The target is a nuclease-related domain-containing protein from Photobacterium.

Target sequence: MGIVVNNVTLSIDDSTTQIDHVLICTKGVFVIEIKHYSGWIYGDAKQKQWMQVFFKKRSQFQNPIHQNYKHIKAIQALFDFVSADKIKSFVVFTGDGEFKTSRSKDVVLLDGIKDWMNQHENHVLSLNRIQFCYGRLEYFVCLIVRKLINCICRFYLNDRKYNL

Starting minibinder: QPPPPRTVTIFDRGGNNDVDVKQVVMLLLYSVRQAMRRAGASTKEVRRTLKKIRKRAKKEGLLSDKDDDD

In silico complex, binder last:
């Protein structure tokens, strides 16, 4: 048994964070960040911003390892009964993008997904632990959803480009 | 307006080690679809991109031919 949860909103300190994807399975808890870039990608683990070059355009975007670090901390706080080493960051780049800089081991392209997943042992989490993670997540998500609705009403105009 | 919906998928490995890999690929397809729709891409552009990702995933042994319609 395993569980994928998408679009999870959690509290961290006095703010909230939205986590795009969480996979809970016998290999552990995986907090997954997915980026969809074509062209050439430049960045290393320590840089705050990475760069995409596509045709004649250059764009900067937040380092997804750093972005996912905030998500990892929120999940660690939620699943305080799970050892931190069983909660893992996973960054996946889709499309035909090509890295022109060296990559961290937790940043993969499509062709690296199978090997990255299969390096992890099974039996890290029991089925009961997986169910408990899900139950804990459902309880706290229900408490947070009411707060998020209020925040979205406040910031609605800022996100109209993305069709909230 | 309500926040983006939380979605939950429950899967059973059934002793198959590659079911979790398949779930990650399905997650990629979902994520790409949502990102493209938020950026204003047409349904045709989304479908074309997802077809390319599925084709590459099959080449890497992550999906089978029957997964095209799922």

All structures and binding outcomes here are computed, not measured, and rest on a model's appraisal of the interface.

The first design makes the swap Gln1Phe at the binder's amino terminus, where glutamine only grazes target Ile152. Predicted affinity is essentially unchanged, so the starting sequence remains the parent, the best design so far and the basis for the next swap. The phenylalanine finds no lasting partner, which suggests that a hydrophobic ring adds little without a surface to rest on.

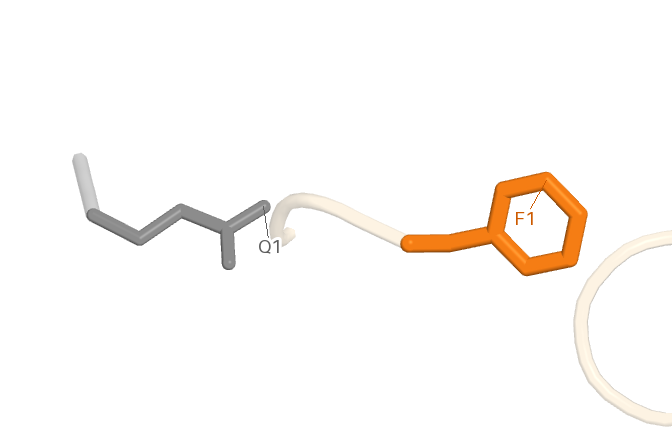
Gln1Phe, with the old binder overlaid on the new pose, the old side chain gray and the new one orange; target residues, blue in close-ups, are too distant to be drawn. Only one of the repeated predictions is pictured each time, with dashes for its possible hydrogen bonds; the discussion ignores those that don't recur across predictions.

Leu27Tyr alters the binder's first helix, where leucine lies against Val4, His21 and Ile32 in the target's strands. Predicted affinity is lower, and the parent is kept. The model cannot place this variant reliably, so its contacts are unknown. One plausible reading is that a long, rigid ring with a polar tip fits poorly where a smaller aliphatic group sat.

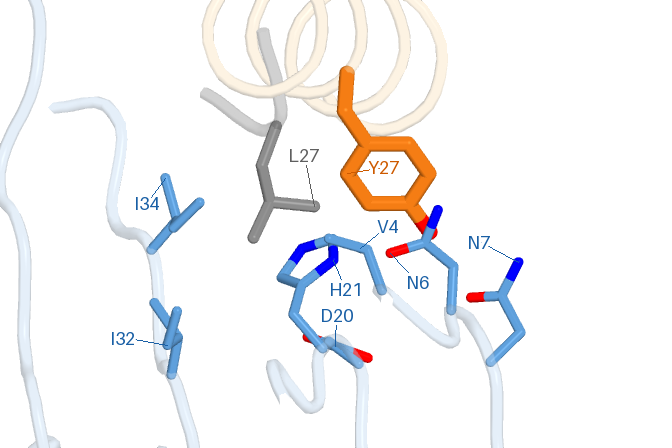
Leu27Tyr overlaid on the parent's pose, with target residues including Val4, His21, Ile32 and Ile34.

In the same helix, Asp20Leu replaces an aspartate that touches target Lys27 and Met117 and forms a salt bridge with the lysine. Predicted affinity is much higher, and this design becomes the parent. Leucine keeps both neighbours and also reaches target Leu23 and Cys25. Elsewhere, binder Ile10 now meets target Met1 and Tyr134, and the backbone of binder Gly15 hydrogen-bonds to target Asn122. Despite the lysine, the site appears largely nonpolar: covering it with leucine is probably worth more than an ion pair that requires a carboxylate to shed water.

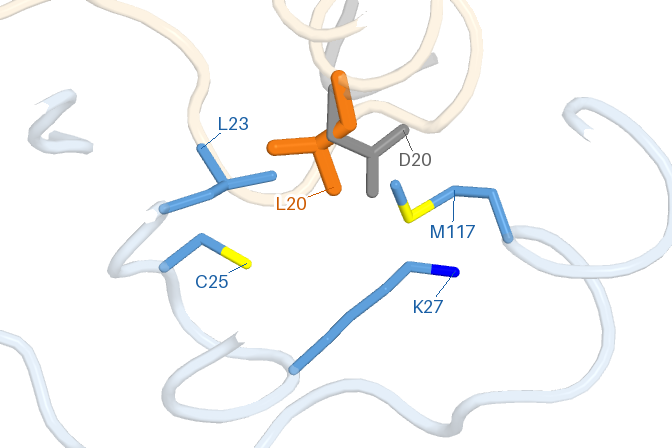
Asp20Leu among target Leu23, Cys25, Lys27 and Met117.

Arg6Ile falls in the loop before the binder's strand, where arginine rests on target Asn7, Val8 and Val141. The swap leaves predicted affinity about level and is not carried forward. Isoleucine retains only Val141, and binder Gln23 loses touch with target Val4. The arginine's wider reach seems to be dispensable.

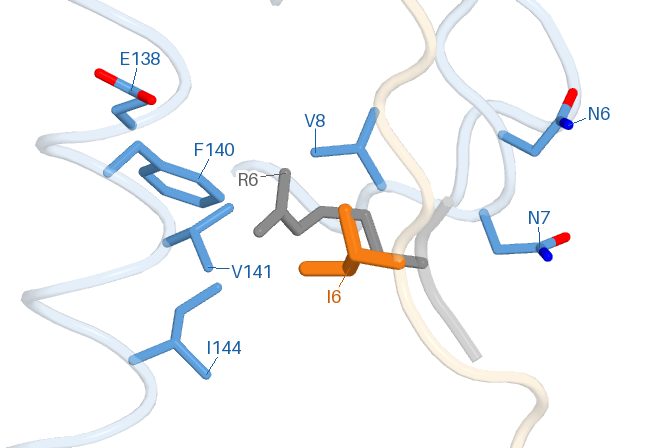
Arg6Ile with nearby target residues, including Asn7, Val8, Glu138 and Val141.

The next design, Leu27Ile, exchanges one isomer for another at a position that in the current parent touches target Val4 and His21. The result is higher predicted affinity, and Ile27 joins Leu20 in a new parent. Isoleucine has the same two partners, but its neighbours adjust: binder Leu28 gains target Leu110 and loses Val92, while binder Leu20 loses target Leu23. These contacts alone do not explain the gain. Branching closer to the backbone may let the helix sit more comfortably against the target's strands.

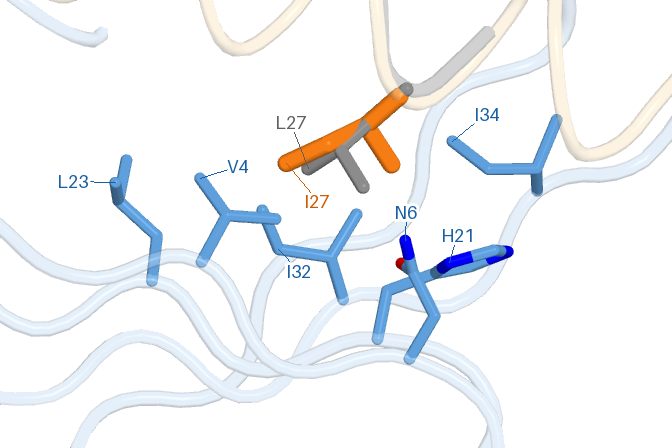
Leu27Ile beside target Val4, Asn6, His21, Leu23, Ile32 and Ile34.

Gly14Ser adds a small polar side chain to the loop after the binder's strand, where glycine lightly brushes target Met1, Gly2, Cys25 and Thr26. Predicted affinity hardly moves, and glycine stays. The serine hydrogen-bonds to the Met1 backbone and leans on Cys25, and the backbones of binder residues 14 and 15 both bond to Thr26. Binder Ile10, however, parts from target Tyr134. The new bonds may do no more than repay that loss and the cost of displacing water.

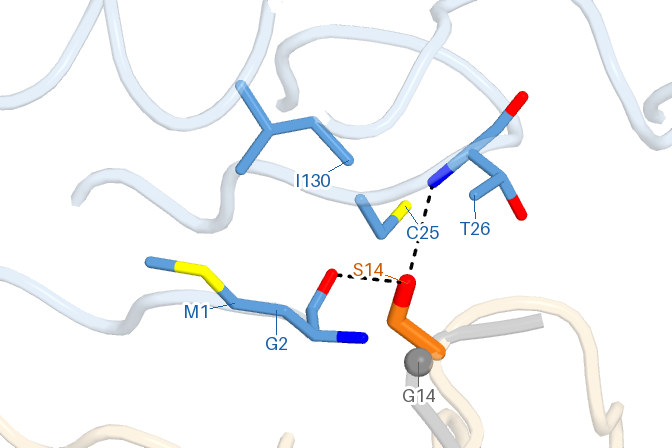
Gly14Ser near target Met1, Gly2, Cys25, Thr26 and Ile130.

In the binder's second helix, Ala57Thr enlarges a residue in only marginal contact with target Leu110. There is no appreciable change in predicted affinity, and the parent stands. Threonine engages Leu110 no more than alanine does, as might be expected at the rim of an interface. Binder Arg56 picks up target Asp96, while binder Leu28 gives up Leu110.

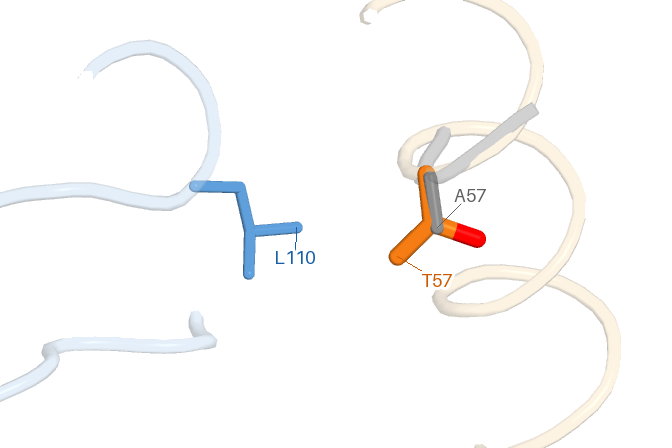
Ala57Thr next to target Leu110.

Asn17Asp puts a negative charge in the binder's first helix, in place of an amide that hydrogen-bonds to target Lys27 and Asn118. This design roughly matches the parent in predicted affinity and is set aside. Aspartate forms a salt bridge with Lys27 and still touches Asn118. One polar arrangement apparently substitutes for another of similar worth.

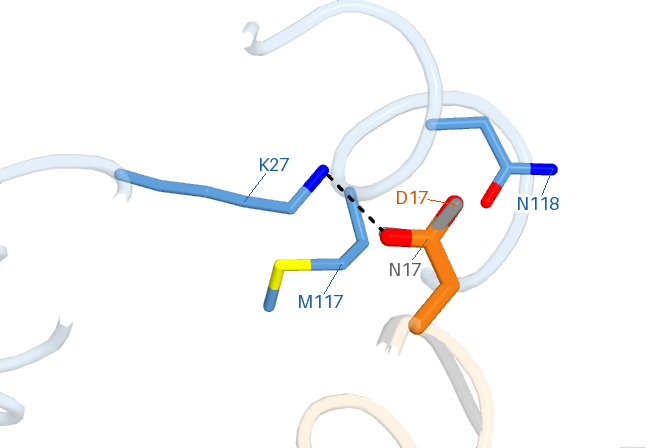
Asn17Asp with target Lys27, Met117 and Asn118.

Farther along that helix, Val32His changes a residue that sits against target His36. Predicted affinity holds steady, so valine is retained. The new histidine keeps that contact and hydrogen-bonds to both His36 and target Thr94. Meanwhile, binder Ser31 leaves target His21 to bond with His36, and binder Arg56 gains target Asp96. The polar network seems to be rearranged with no net benefit.

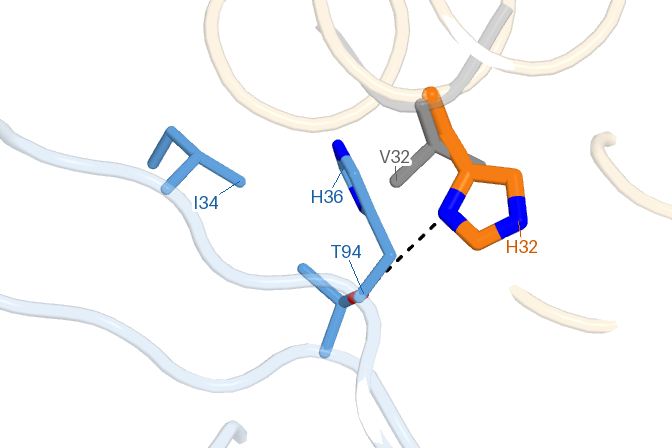
Val32His beside target Ile34, His36 and Thr94.

Arg6Met places a flexible, uncharged chain where the parent's arginine touches target Asn7 and Val8. The two designs are comparable in predicted affinity, and arginine remains. Methionine preserves both contacts and extends to target Phe140 and Val141. The extra nonpolar contact may be too exposed, or the loop too mobile, for it to count.

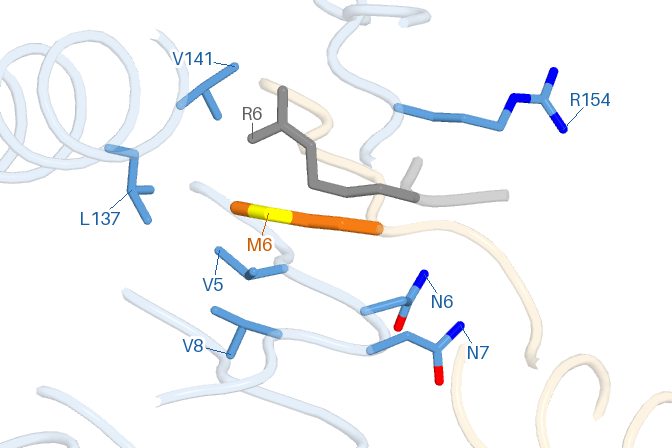
Arg6Met with target residues including Asn7, Val8, Leu137 and Val141.

Ala41Val lies in a binder loop, at a residue with no persistent contact with the target. Predicted affinity is about the same, and the swap is dropped. Valine also makes no regular contact, so its added bulk presumably has nothing on the target to act upon.

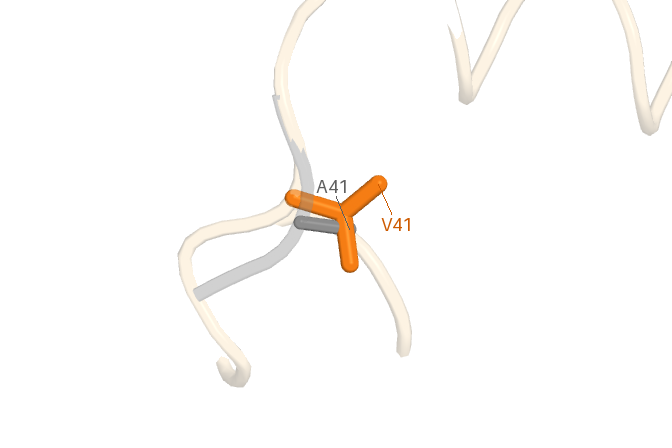
Ala41Val, with no target residue near enough to be shown.

With Arg6Pro, a ring that restricts the backbone replaces the arginine lying on target Asn7 and Val8. Little happens to predicted affinity, and the parent is unchanged. Proline merely skims target Asn6, Asn7, Val8 and Tyr156, and the backbone hydrogen bond from binder Pro5 to Asn7 disappears. Tolerance of these losses suggests that this part of the loop bears little of the load.

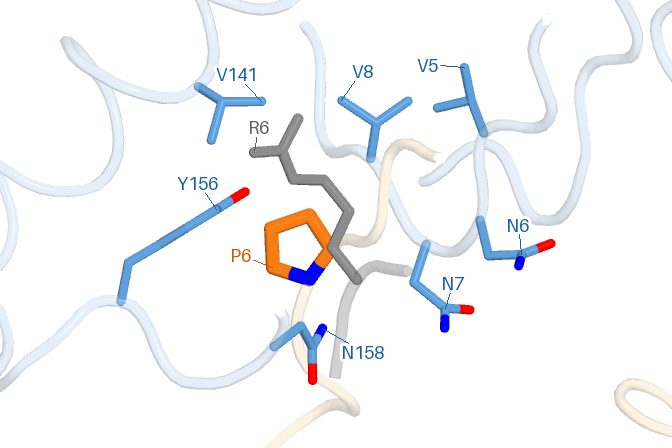
Arg6Pro near target residues including Asn6, Asn7, Val8 and Tyr156.

Asn17His substitutes an imidazole ring for the amide bonded to target Lys27 and Asn118. Predicted affinity stays close to that of the parent, which keeps its asparagine. Histidine forgoes the hydrogen bonds and lies against target Lys114, Met117 and Asn118, while binder Gln23 loses target Val4. Broader surface contact may compensate for the missing polar bonds.

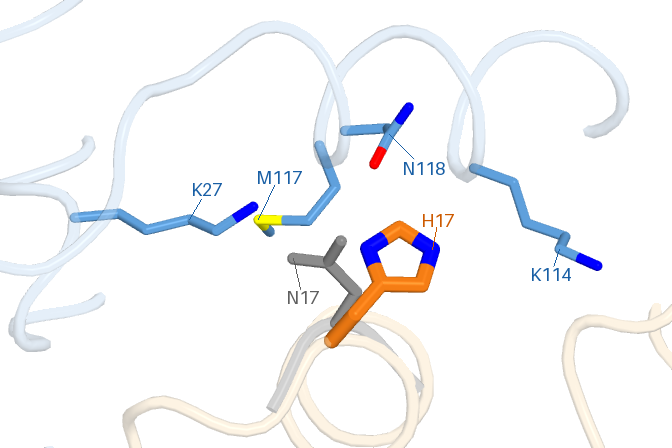
Asn17His among target Lys27, Lys114, Met117 and Asn118.

Leu20Phe brings an aromatic side chain to the place where leucine nestles against target Cys25, Lys27 and Met117. Predicted affinity is much lower, and leucine is kept. Phenylalanine touches the same three residues, but contacts vanish at a distance: binder Arg6 loses target Asn7 and Val8, and binder Ile10 loses target Tyr134. Since Arg6 tolerates other losses of contact, its change is more likely a symptom than the cause. The broad ring may fit only by shifting the binder, which would mean that this site selects for size and shape as well as hydrophobicity.

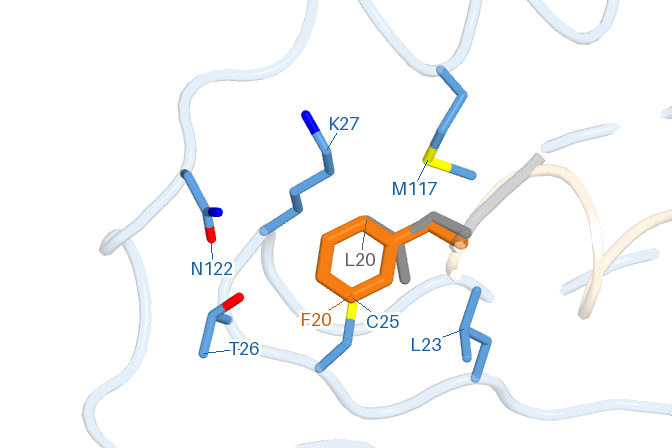
Leu20Phe with target Leu23, Cys25, Thr26, Lys27, Met117 and Asn122.

In the binder's second helix, Glu60Asn shortens and neutralizes a side chain that touches the similarly charged target Asp111. No clear difference in predicted affinity follows, and the swap is not adopted. Asparagine maintains the contact without the pairing of like charges. Any repulsion in the parent is probably mild, perhaps because water screens it.

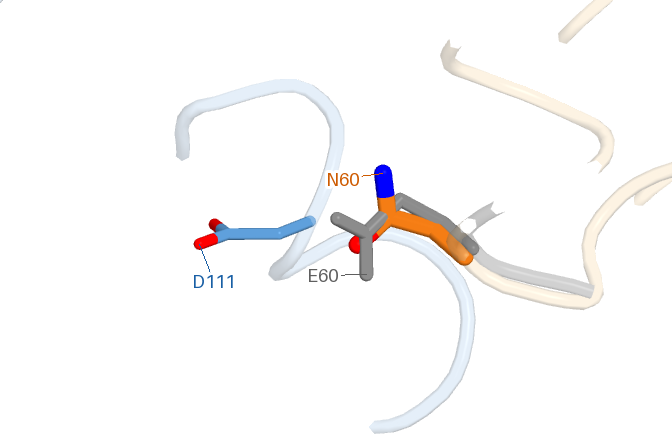
Glu60Asn next to target Asp111.

Asp18Asn removes a charge from the binder's first helix, where the parent's aspartate only just reaches target Lys114. Predicted affinity is effectively unaltered, and aspartate stays. Asparagine makes the same glancing contact, and binder Arg56 gains target Asp96. Although Asp18 forms a salt bridge with Lys114 in the starting design, its charge appears to matter little in this parent.

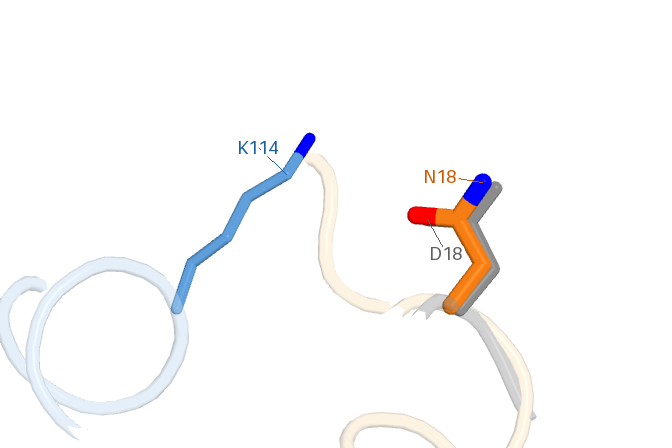
Asp18Asn beside target Lys114.

Arg6Leu sets a branched aliphatic group in place of the arginine that meets target Asn7 and Val8. Predicted affinity is on a par with the parent's, and the parent is retained. Leucine touches only Val8. Together with the isoleucine, methionine and proline variants, it points to a position largely indifferent to its side chain.

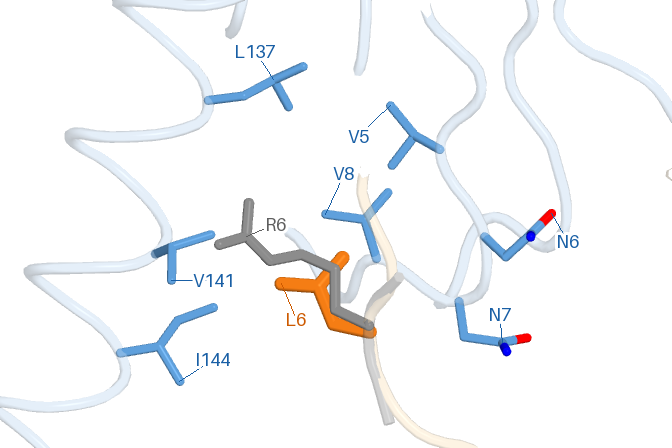
Arg6Leu with target residues including Asn7, Val8, Leu137 and Val141.

The best design overall carries Asp20Leu and Leu27Ile, and its predicted affinity is much higher than that of the starting sequence.

Final minibinder: QPPPPRTVTIFDRGGNNDVLVKQVVMILLYSVRQAMRRAGASTKEVRRTLKKIRKRAKKEGLLSDKDDDD

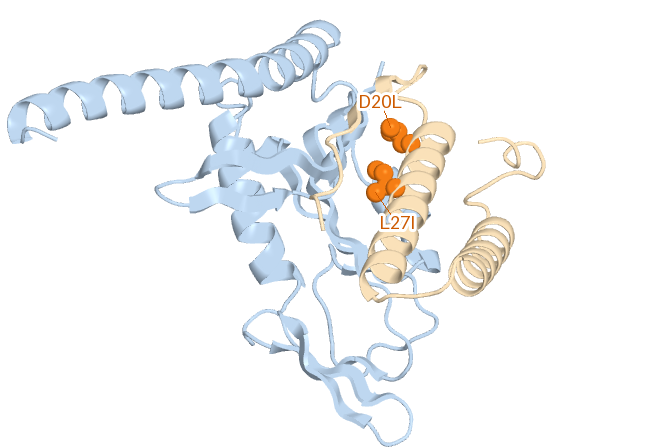
The whole final complex, with the target pale blue, the binder pale orange and the side chains from Asp20Leu and Leu27Ile as orange spheres.

The predictions favor a binder that pairs a strand with the target's amino-terminal strand and lays a helix across the adjoining nonpolar surface. In the confidently modelled final complex, binder Thr7, Thr9 and Phe11 make backbone hydrogen bonds to target Asn6, Val4 and Gly2, while binder Val8 and Ile10 meet target Tyr134. Binder Val21, Val24, Leu28 and Leu62 cover a patch that includes target Leu110, Ile113 and Met117. Binder Tyr30, Ser31 and Arg56 add hydrogen bonds to target Asn7, His21 and the backbone of Thr94 and Gly95. None of these binder positions is varied here, so their importance is inferred from the structure alone.

The clearest preferences are at binder positions 20 and 27, where predicted affinity is highest with medium-sized aliphatic side chains. Position 20, facing target Cys25, Lys27 and Met117, strongly favors leucine over either aspartate or phenylalanine. Position 27, over target Val4 and His21, favors isoleucine over leucine, and leucine over tyrosine. The swaps tried at binder positions 1, 6, 14, 17, 18, 32, 41, 57 and 60 make little difference, even when they add hydrogen bonds or a salt bridge. The predictions thus favor a close aliphatic fit along the first helix, avoiding a negative charge at position 20 and aromatic bulk at either 20 or 27.